Minibinder variants against the RimM PRC barrel domain

The binder covers a surface of loops and strands, where exposed hydrophobic side chains lie among acidic ones, on the PRC barrel domain of ribosome maturation factor RimM from Mycobacterium marinum. It is a 79-residue minibinder with an N-terminal loop and four helices. All structures here are computed, and the effects of substitutions come from calculated interface scores rather than experiments.

Target sequence: EPDTYYDHQLEGLRVRTTAGQDVGVVAEVLHTGAGELLAVKCDSGEVLVPFVGAIVTSVSLDDRILEIDPPDGL

Starting design: GPRKISIEGNRKRMIKGIKKMIKKIKRLEKAGPTDPDKYFSKGERLLVQRKRYRKIKKSPKPMKLIIKLLKRLLAVKKQ

The predicted pose of the binder on its target:
């Protein structure tokens, strides 16, 4: 099914913004009652990225890259 | 765990969750300034803060953050 993933498929993906800025690496998928978030780890710490199409603009399992259009304050 | 997630399903759940959070916040704002940790669940706090902080008080006002996210979800660029 399109746009459907297992946790392990997303873990390890490199995360970049659509502007080309490296964000970090997906370390974990957080499953909450309010939805799923990606825990993206970088040198400066960790950010949580809502796993939704409004923010995640592409997922390439072949290239091991996940692109985001981050909300303000990310 | 081997859990399968859907981007569209997640969007729908977040929209519903955020709408409930907005109603909750509006009710509490009528009671005056309150400790946001008293009315957000763990998952709600993670969604608002986008960090694994234990307390919301270091974030901008929760209503502002949640409305911005809701507007993004409703404007959905996927089809």
């Amino acid at each position: 099914e399109p746009d459907t993933y297992y946790d392990h498929q997303l873990e390890g993906l490199r995360v970049r913004t659509t502007a080309g800025q490296d964000v970090g690496v997906v370390a974990e998928v957080l499953h909450t009652g309010a939805g799923e978030l990606l825990a993206v780890k970088c040198d400066s710490g960790e950010v949580l990225v809502p796993f939704v199409g409004a923010i995640v603009t592409s997922v390439s399992l072949d290239d091991r890259i996940l692109e985001i259009d981050p909300p303000d304050g990310l | 765990g081997p859990r399968k997630i859907s981007i569209e399903g997640n969007r729908k759940r977040m929209i519903k969750g955020i709408k409930k959070m907005i109603k909750k916040i509006k009710r509490l704002e009528k009671a005056g300034p309150t400790d946001p940790d008293k009315y957000f669940s763990k998952g709600e706090r993670l969604l608002v803060q986008r960090k694994r902080y234990r307390k919301i008080k270091k974030s901008p006002k929760p209503m502002k953050l949640i409305i911005k996210l809701l507007k993004r979800l409703l404007a959905v660029k996927k089809q």

Each round alters the incumbent, the best design so far, and is compared with it. Target residues are marked as such, and all others belong to the binder.

Round 1 combines Arg3 to Leu with Leu46 to Gln, and predicted affinity is far lower. In the starting design, Arg3 in the N-terminal loop forms a backbone hydrogen bond with target Asp7 and lies against target His31, while Leu46 in helix 2 rests on target Leu48. The variant cannot be placed reliably, and the two effects cannot be separated.

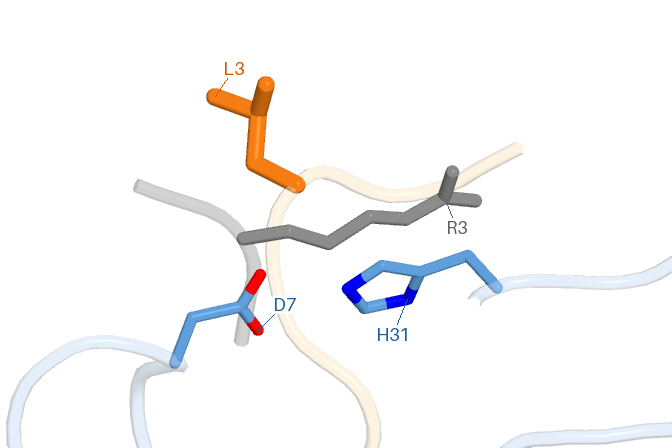
Arg3 to Leu is overlaid on the earlier pose, with the old side chain gray, the new one orange, and target Asp7 and His31 blue. Only one of the repeated predictions is pictured each time, with dashes for its possible hydrogen bonds; the text counts only contacts that most of the models share.

Round 2, Leu69 to Tyr in helix 4, is superior by the score and becomes the incumbent. The leucine only grazes target Ile55, and the tyrosine has no consistent partner, so direct contact does not explain the gain. Contacts shift elsewhere: for example, Arg11 now meets target Val52, while Asn10 and Met14 leave it.

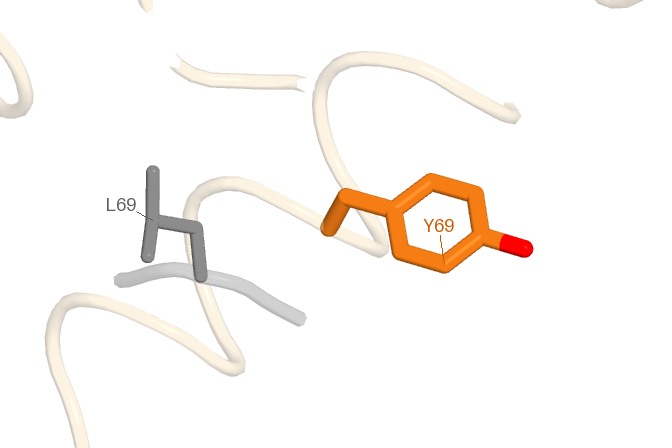
Leu69 to Tyr is shown with the old binder overlaid on the new pose and no target residue near enough to draw.

Round 3 pairs Ile5 to Gln with Gln49 to Tyr, both in loops, and is far inferior by the score. Ile5 sits against target Leu10, Glu36 and Phe51, and Gln49 hydrogen-bonds to the backbone of target Leu48. No dependable pose emerges. A polar amide probably suits the largely hydrophobic site of Ile5 poorly, though either substitution could be responsible.

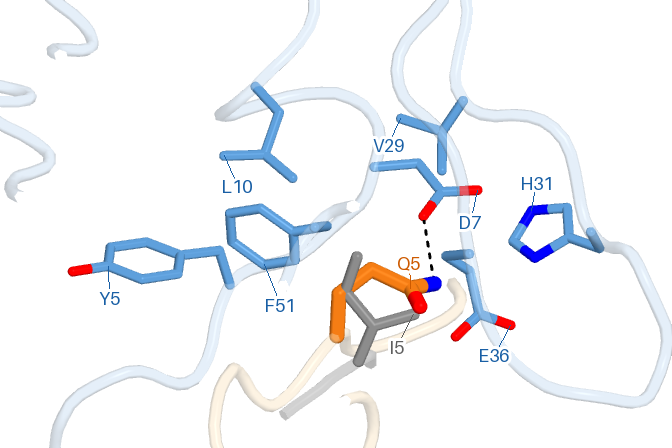
Ile5 to Gln appears among target Tyr5, Leu10, Glu36 and Phe51.

In round 4, Asn10 to Ile in helix 1, predicted affinity is lower. The asparagine hydrogen-bonds to the backbone of target Glu36 and Phe51. Isoleucine touches both and reaches target Val52, but its side chain cannot form those bonds, and the added packing apparently fails to compensate.

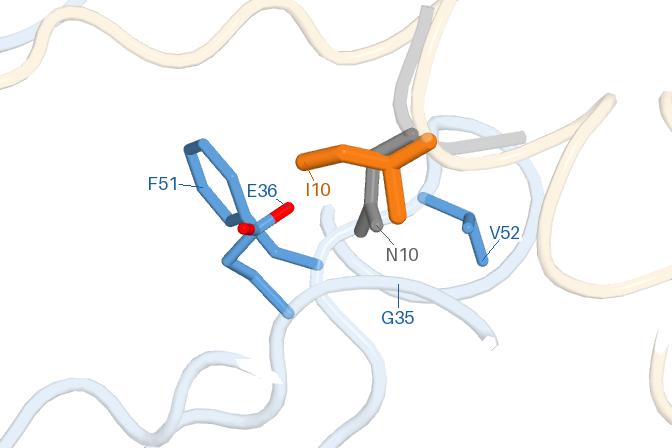
Asn10 to Ile is drawn with target Gly35, Glu36, Phe51 and Val52.

Round 5, Ile7 to Phe in helix 1, leaves predicted affinity about the same, and the incumbent stays. The ring keeps the contacts with target Asp3, Phe51 and Val52 and extends to target Gly53 and Val56. Losses elsewhere, including a hydrogen bond from Arg3 to target His31, may offset that reach.

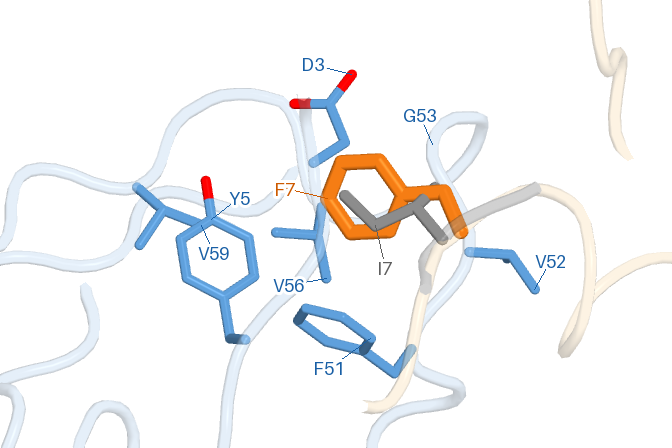
Ile7 to Phe is seen beside target Asp3, Phe51, Val52, Gly53 and Val56.

With Leu46 to Pro in round 6, the design is far inferior by the score. The leucine makes a hydrophobic contact with target Leu48, and the variant has no trustworthy pose. Proline is shorter and lacks the backbone NH used in helical hydrogen bonding, so it may disturb both that contact and helix 2.

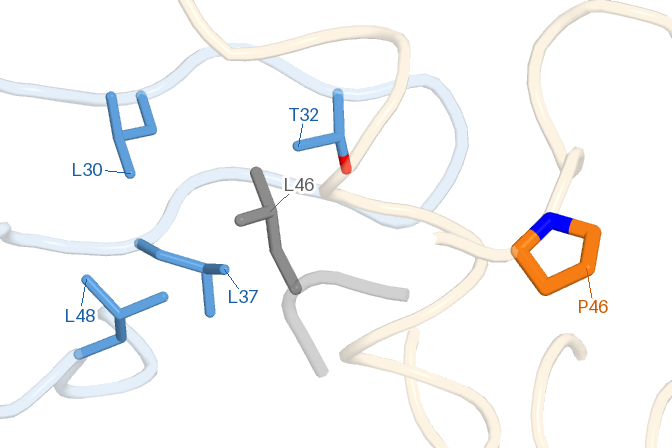
Leu46 to Pro is overlaid on the earlier pose near target Leu30, Thr32, Leu37 and Leu48.

Round 7 changes Arg50 to Asn in helix 3, and predicted affinity is much lower. The incumbent's arginine forms a salt bridge with target Glu46, whereas the short, neutral asparagine hardly reaches it. Loss of the charge pair is the likely cause.

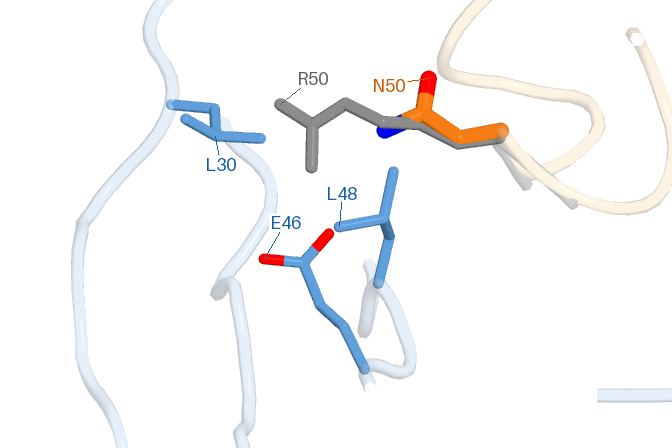
Arg50 to Asn is shown with target Leu30, Glu46 and Leu48.

Round 8 brings Arg3 to Gly together with Ile7 to Arg. Predicted affinity is higher, and both are carried forward. Gly3 gives up the contact with target His31. Arg7 still lies on target Phe51 and Val52, trades a backbone hydrogen bond with target Asp3 for a salt bridge, and bonds to the backbone of target Val56. Its long stem and charged tip seem suited to this mixed patch, but the gain cannot be assigned to either substitution alone.

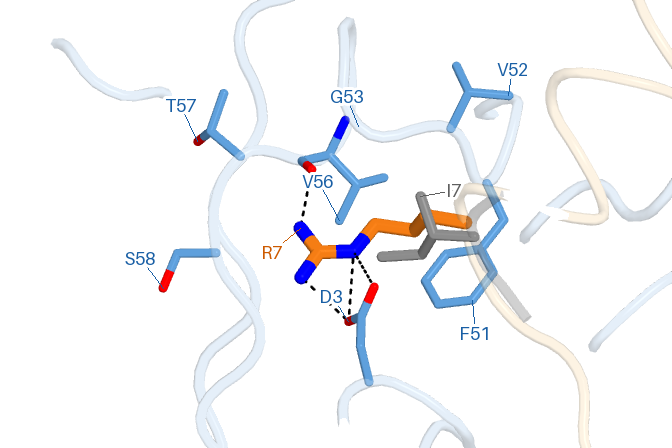
Ile7 to Arg appears with target Asp3, Phe51, Val52, Gly53 and Val56.

Round 9, Ile5 to Asp, is far inferior by the score. The isoleucine nestles against target Leu10, Glu36 and Phe51, and with aspartate no reliable complex is predicted. A carboxylate is probably costly to bury here and may be repelled by target Glu36. This fits the idea that Gln5 contributes to the loss in round 3.

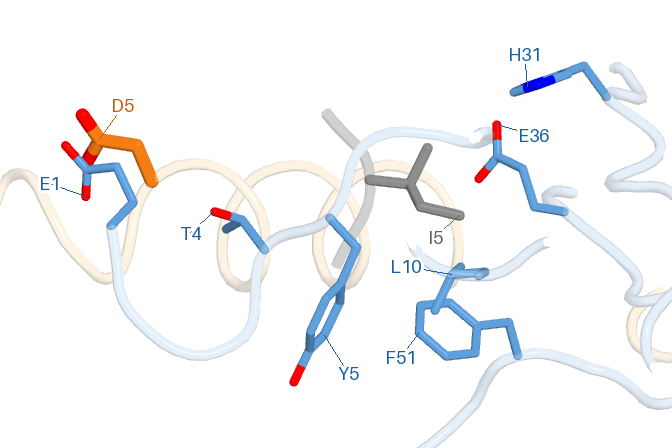
Ile5 to Asp is overlaid on the earlier pose among target Tyr5, Leu10, Glu36 and Phe51.

In round 10, Arg7 to Met is about level by the score, and arginine stays. Methionine loses the salt bridge to target Asp3 but restores the backbone hydrogen bond there, and it still covers target Phe51, Val52 and Val56. The salt bridge therefore looks replaceable, which cautions against crediting it for round 8.

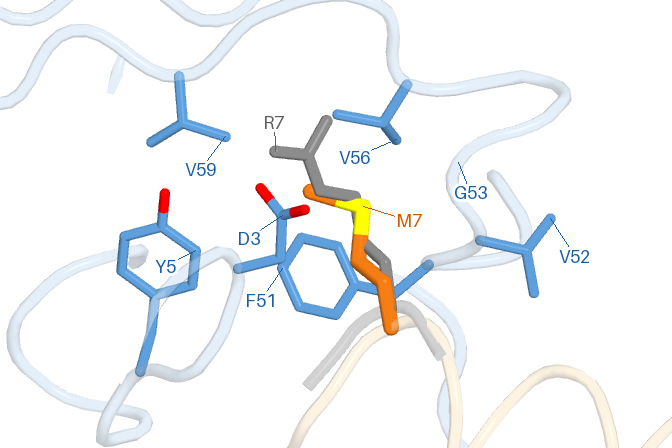
Arg7 to Met is drawn beside target Asp3, Phe51, Val52 and Val56.

Round 11 joins Arg50 to Asn with Val76 to Thr, giving much lower predicted affinity. The salt bridge to target Glu46 disappears again. In helix 4, Thr76 stays on target Pro71 and exchanges target Ala54 for target Ile55. Since Asn50 alone causes a large drop in round 7, it could account for this one, leaving the threonine's effect unknown.

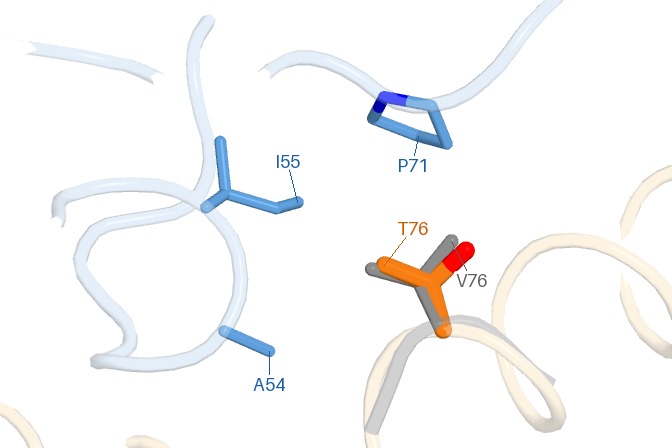
Val76 to Thr is shown near target Ala54, Ile55 and Pro71.

Round 12 changes Lys77 to Val in helix 4, and the variant is superior by the score, making it the incumbent. The lysine only brushes target Ala54, whereas valine settles against target Val52. This hydrophobic contact plausibly outweighs what is lost elsewhere at target Ala34, Gly35 and Ala54.

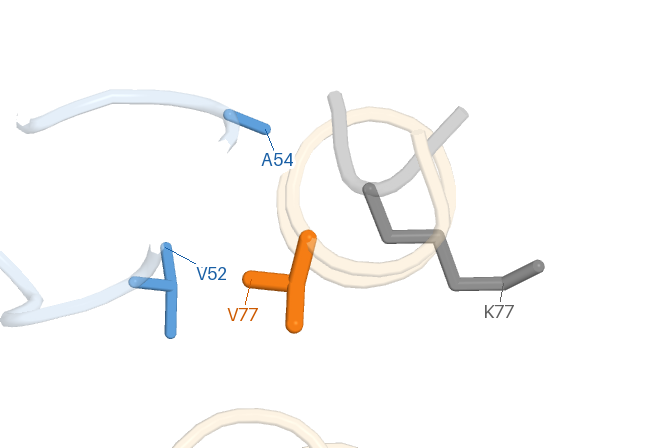
Lys77 to Val appears beside target Val52 and Ala54.

Round 13 combines Arg7 to Met with Met14 to Ser. Predicted affinity is essentially unchanged, and neither is kept. Met7 behaves as in round 10. Further along helix 1, Ser14 gives up packing against target Gly35 and Pro50 but hydrogen-bonds to the backbone of target Ala34, possibly an even trade.

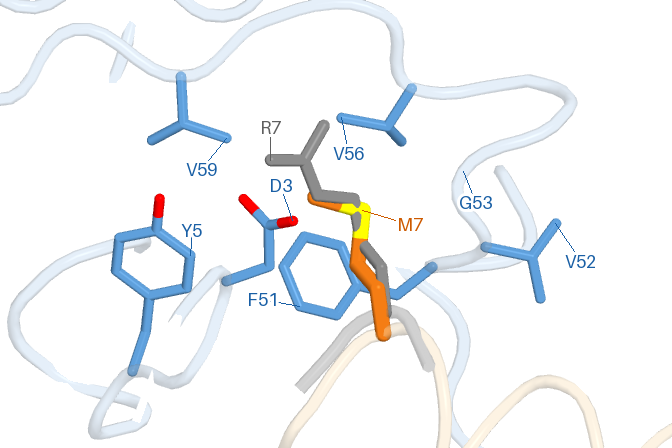
Arg7 to Met is seen with target Asp3, Phe51, Val52 and Val56.

Ile5 to Val, in round 14, roughly ties by the score and is not adopted. Valine no longer reaches target Leu10, but it retains the backbone hydrogen bond with target Tyr5 and the packing against target Glu36 and Phe51. Hydrophobic character seems to matter more here than exact size.

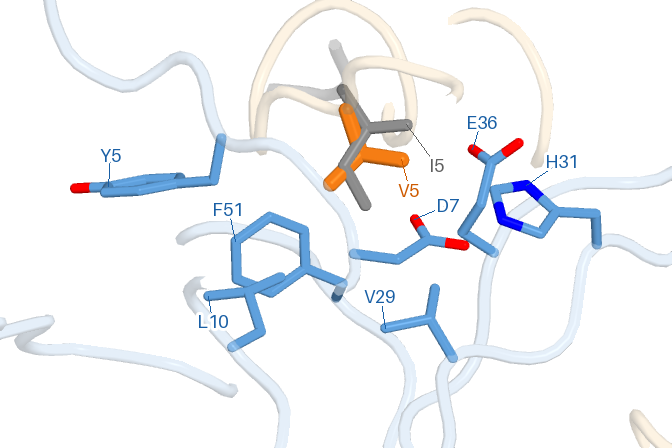
Ile5 to Val is drawn among target Tyr5, Leu10, Glu36 and Phe51.

Round 15 pairs Pro2 to Leu with Arg13 to Met, and predicted affinity is about the same, so the incumbent holds. Either residue at loop position 2 only skims target Tyr6. In helix 1, Met13 replaces a salt bridge to target Glu36 with packing against target Ala34 and Gly35, while Leu46 and Leu47 gain contact with target Thr32. These changes may balance out.

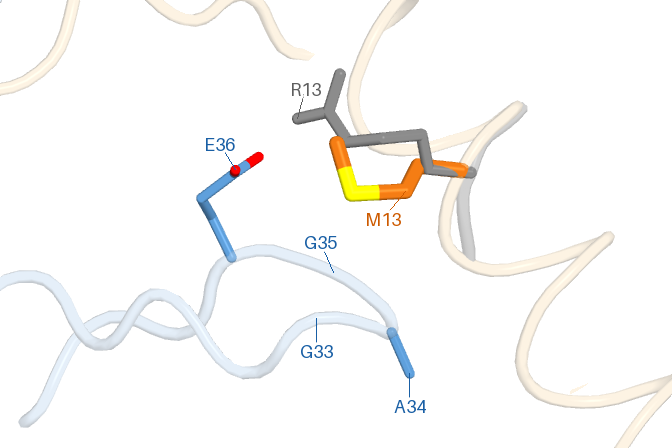
Arg13 to Met is shown with target Gly33, Ala34, Gly35 and Glu36.

Round 16, Gln79 to Glu, makes no appreciable difference by the score and is not kept. Both versions of this C-terminal residue scarcely meet target Ala54, so the new charge probably has little to act on.

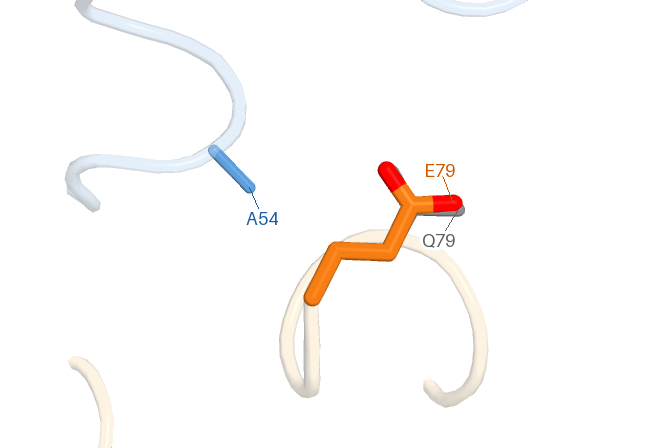
Gln79 to Glu appears near target Ala54.

The best design overall is the incumbent from round 12, which carries Arg3 to Gly, Ile7 to Arg, Leu69 to Tyr and Lys77 to Val. Its predicted affinity is far higher than that of the starting design, and its interface is modelled with confidence.

Final design: GPGKISREGNRKRMIKGIKKMIKKIKRLEKAGPTDPDKYFSKGERLLVQRKRYRKIKKSPKPMKLIIKYLKRLLAVVKQ

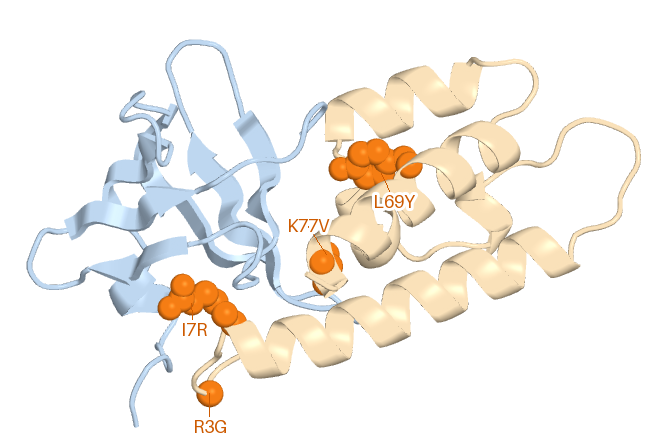
The whole final complex shows the target in pale blue and the binder in pale orange, with side chains that differ from the start as orange spheres.

The predictions favor a binder that covers this target's hydrophobic patches and makes specific polar contacts beside them. Position 5 calls for a branched hydrophobic residue, Ile or Val, against target Phe51. Position 10 does better with Asn, which bonds to the target backbone, and position 50 with Arg, which reaches target Glu46. Leu46 is best kept against target Leu48, although the only substitution tested alone there is proline. In helix 4, the predictions favor Val77 against target Val52 and, for reasons the contacts leave unclear, Tyr69.

Position 7 accepts varied side chains that can lie across target Phe51 and Val52, and the pairing of Gly3 with Arg7 is favored, with Met7 doing about as well. Positions 2, 13, 14 and 79 tolerate the substitutions tried. The changes to avoid are an acidic residue at position 5, and probably a neutral polar one too, trading the hydrogen bonds of Asn10 for hydrophobic bulk, proline at 46, and a short neutral side chain at 50.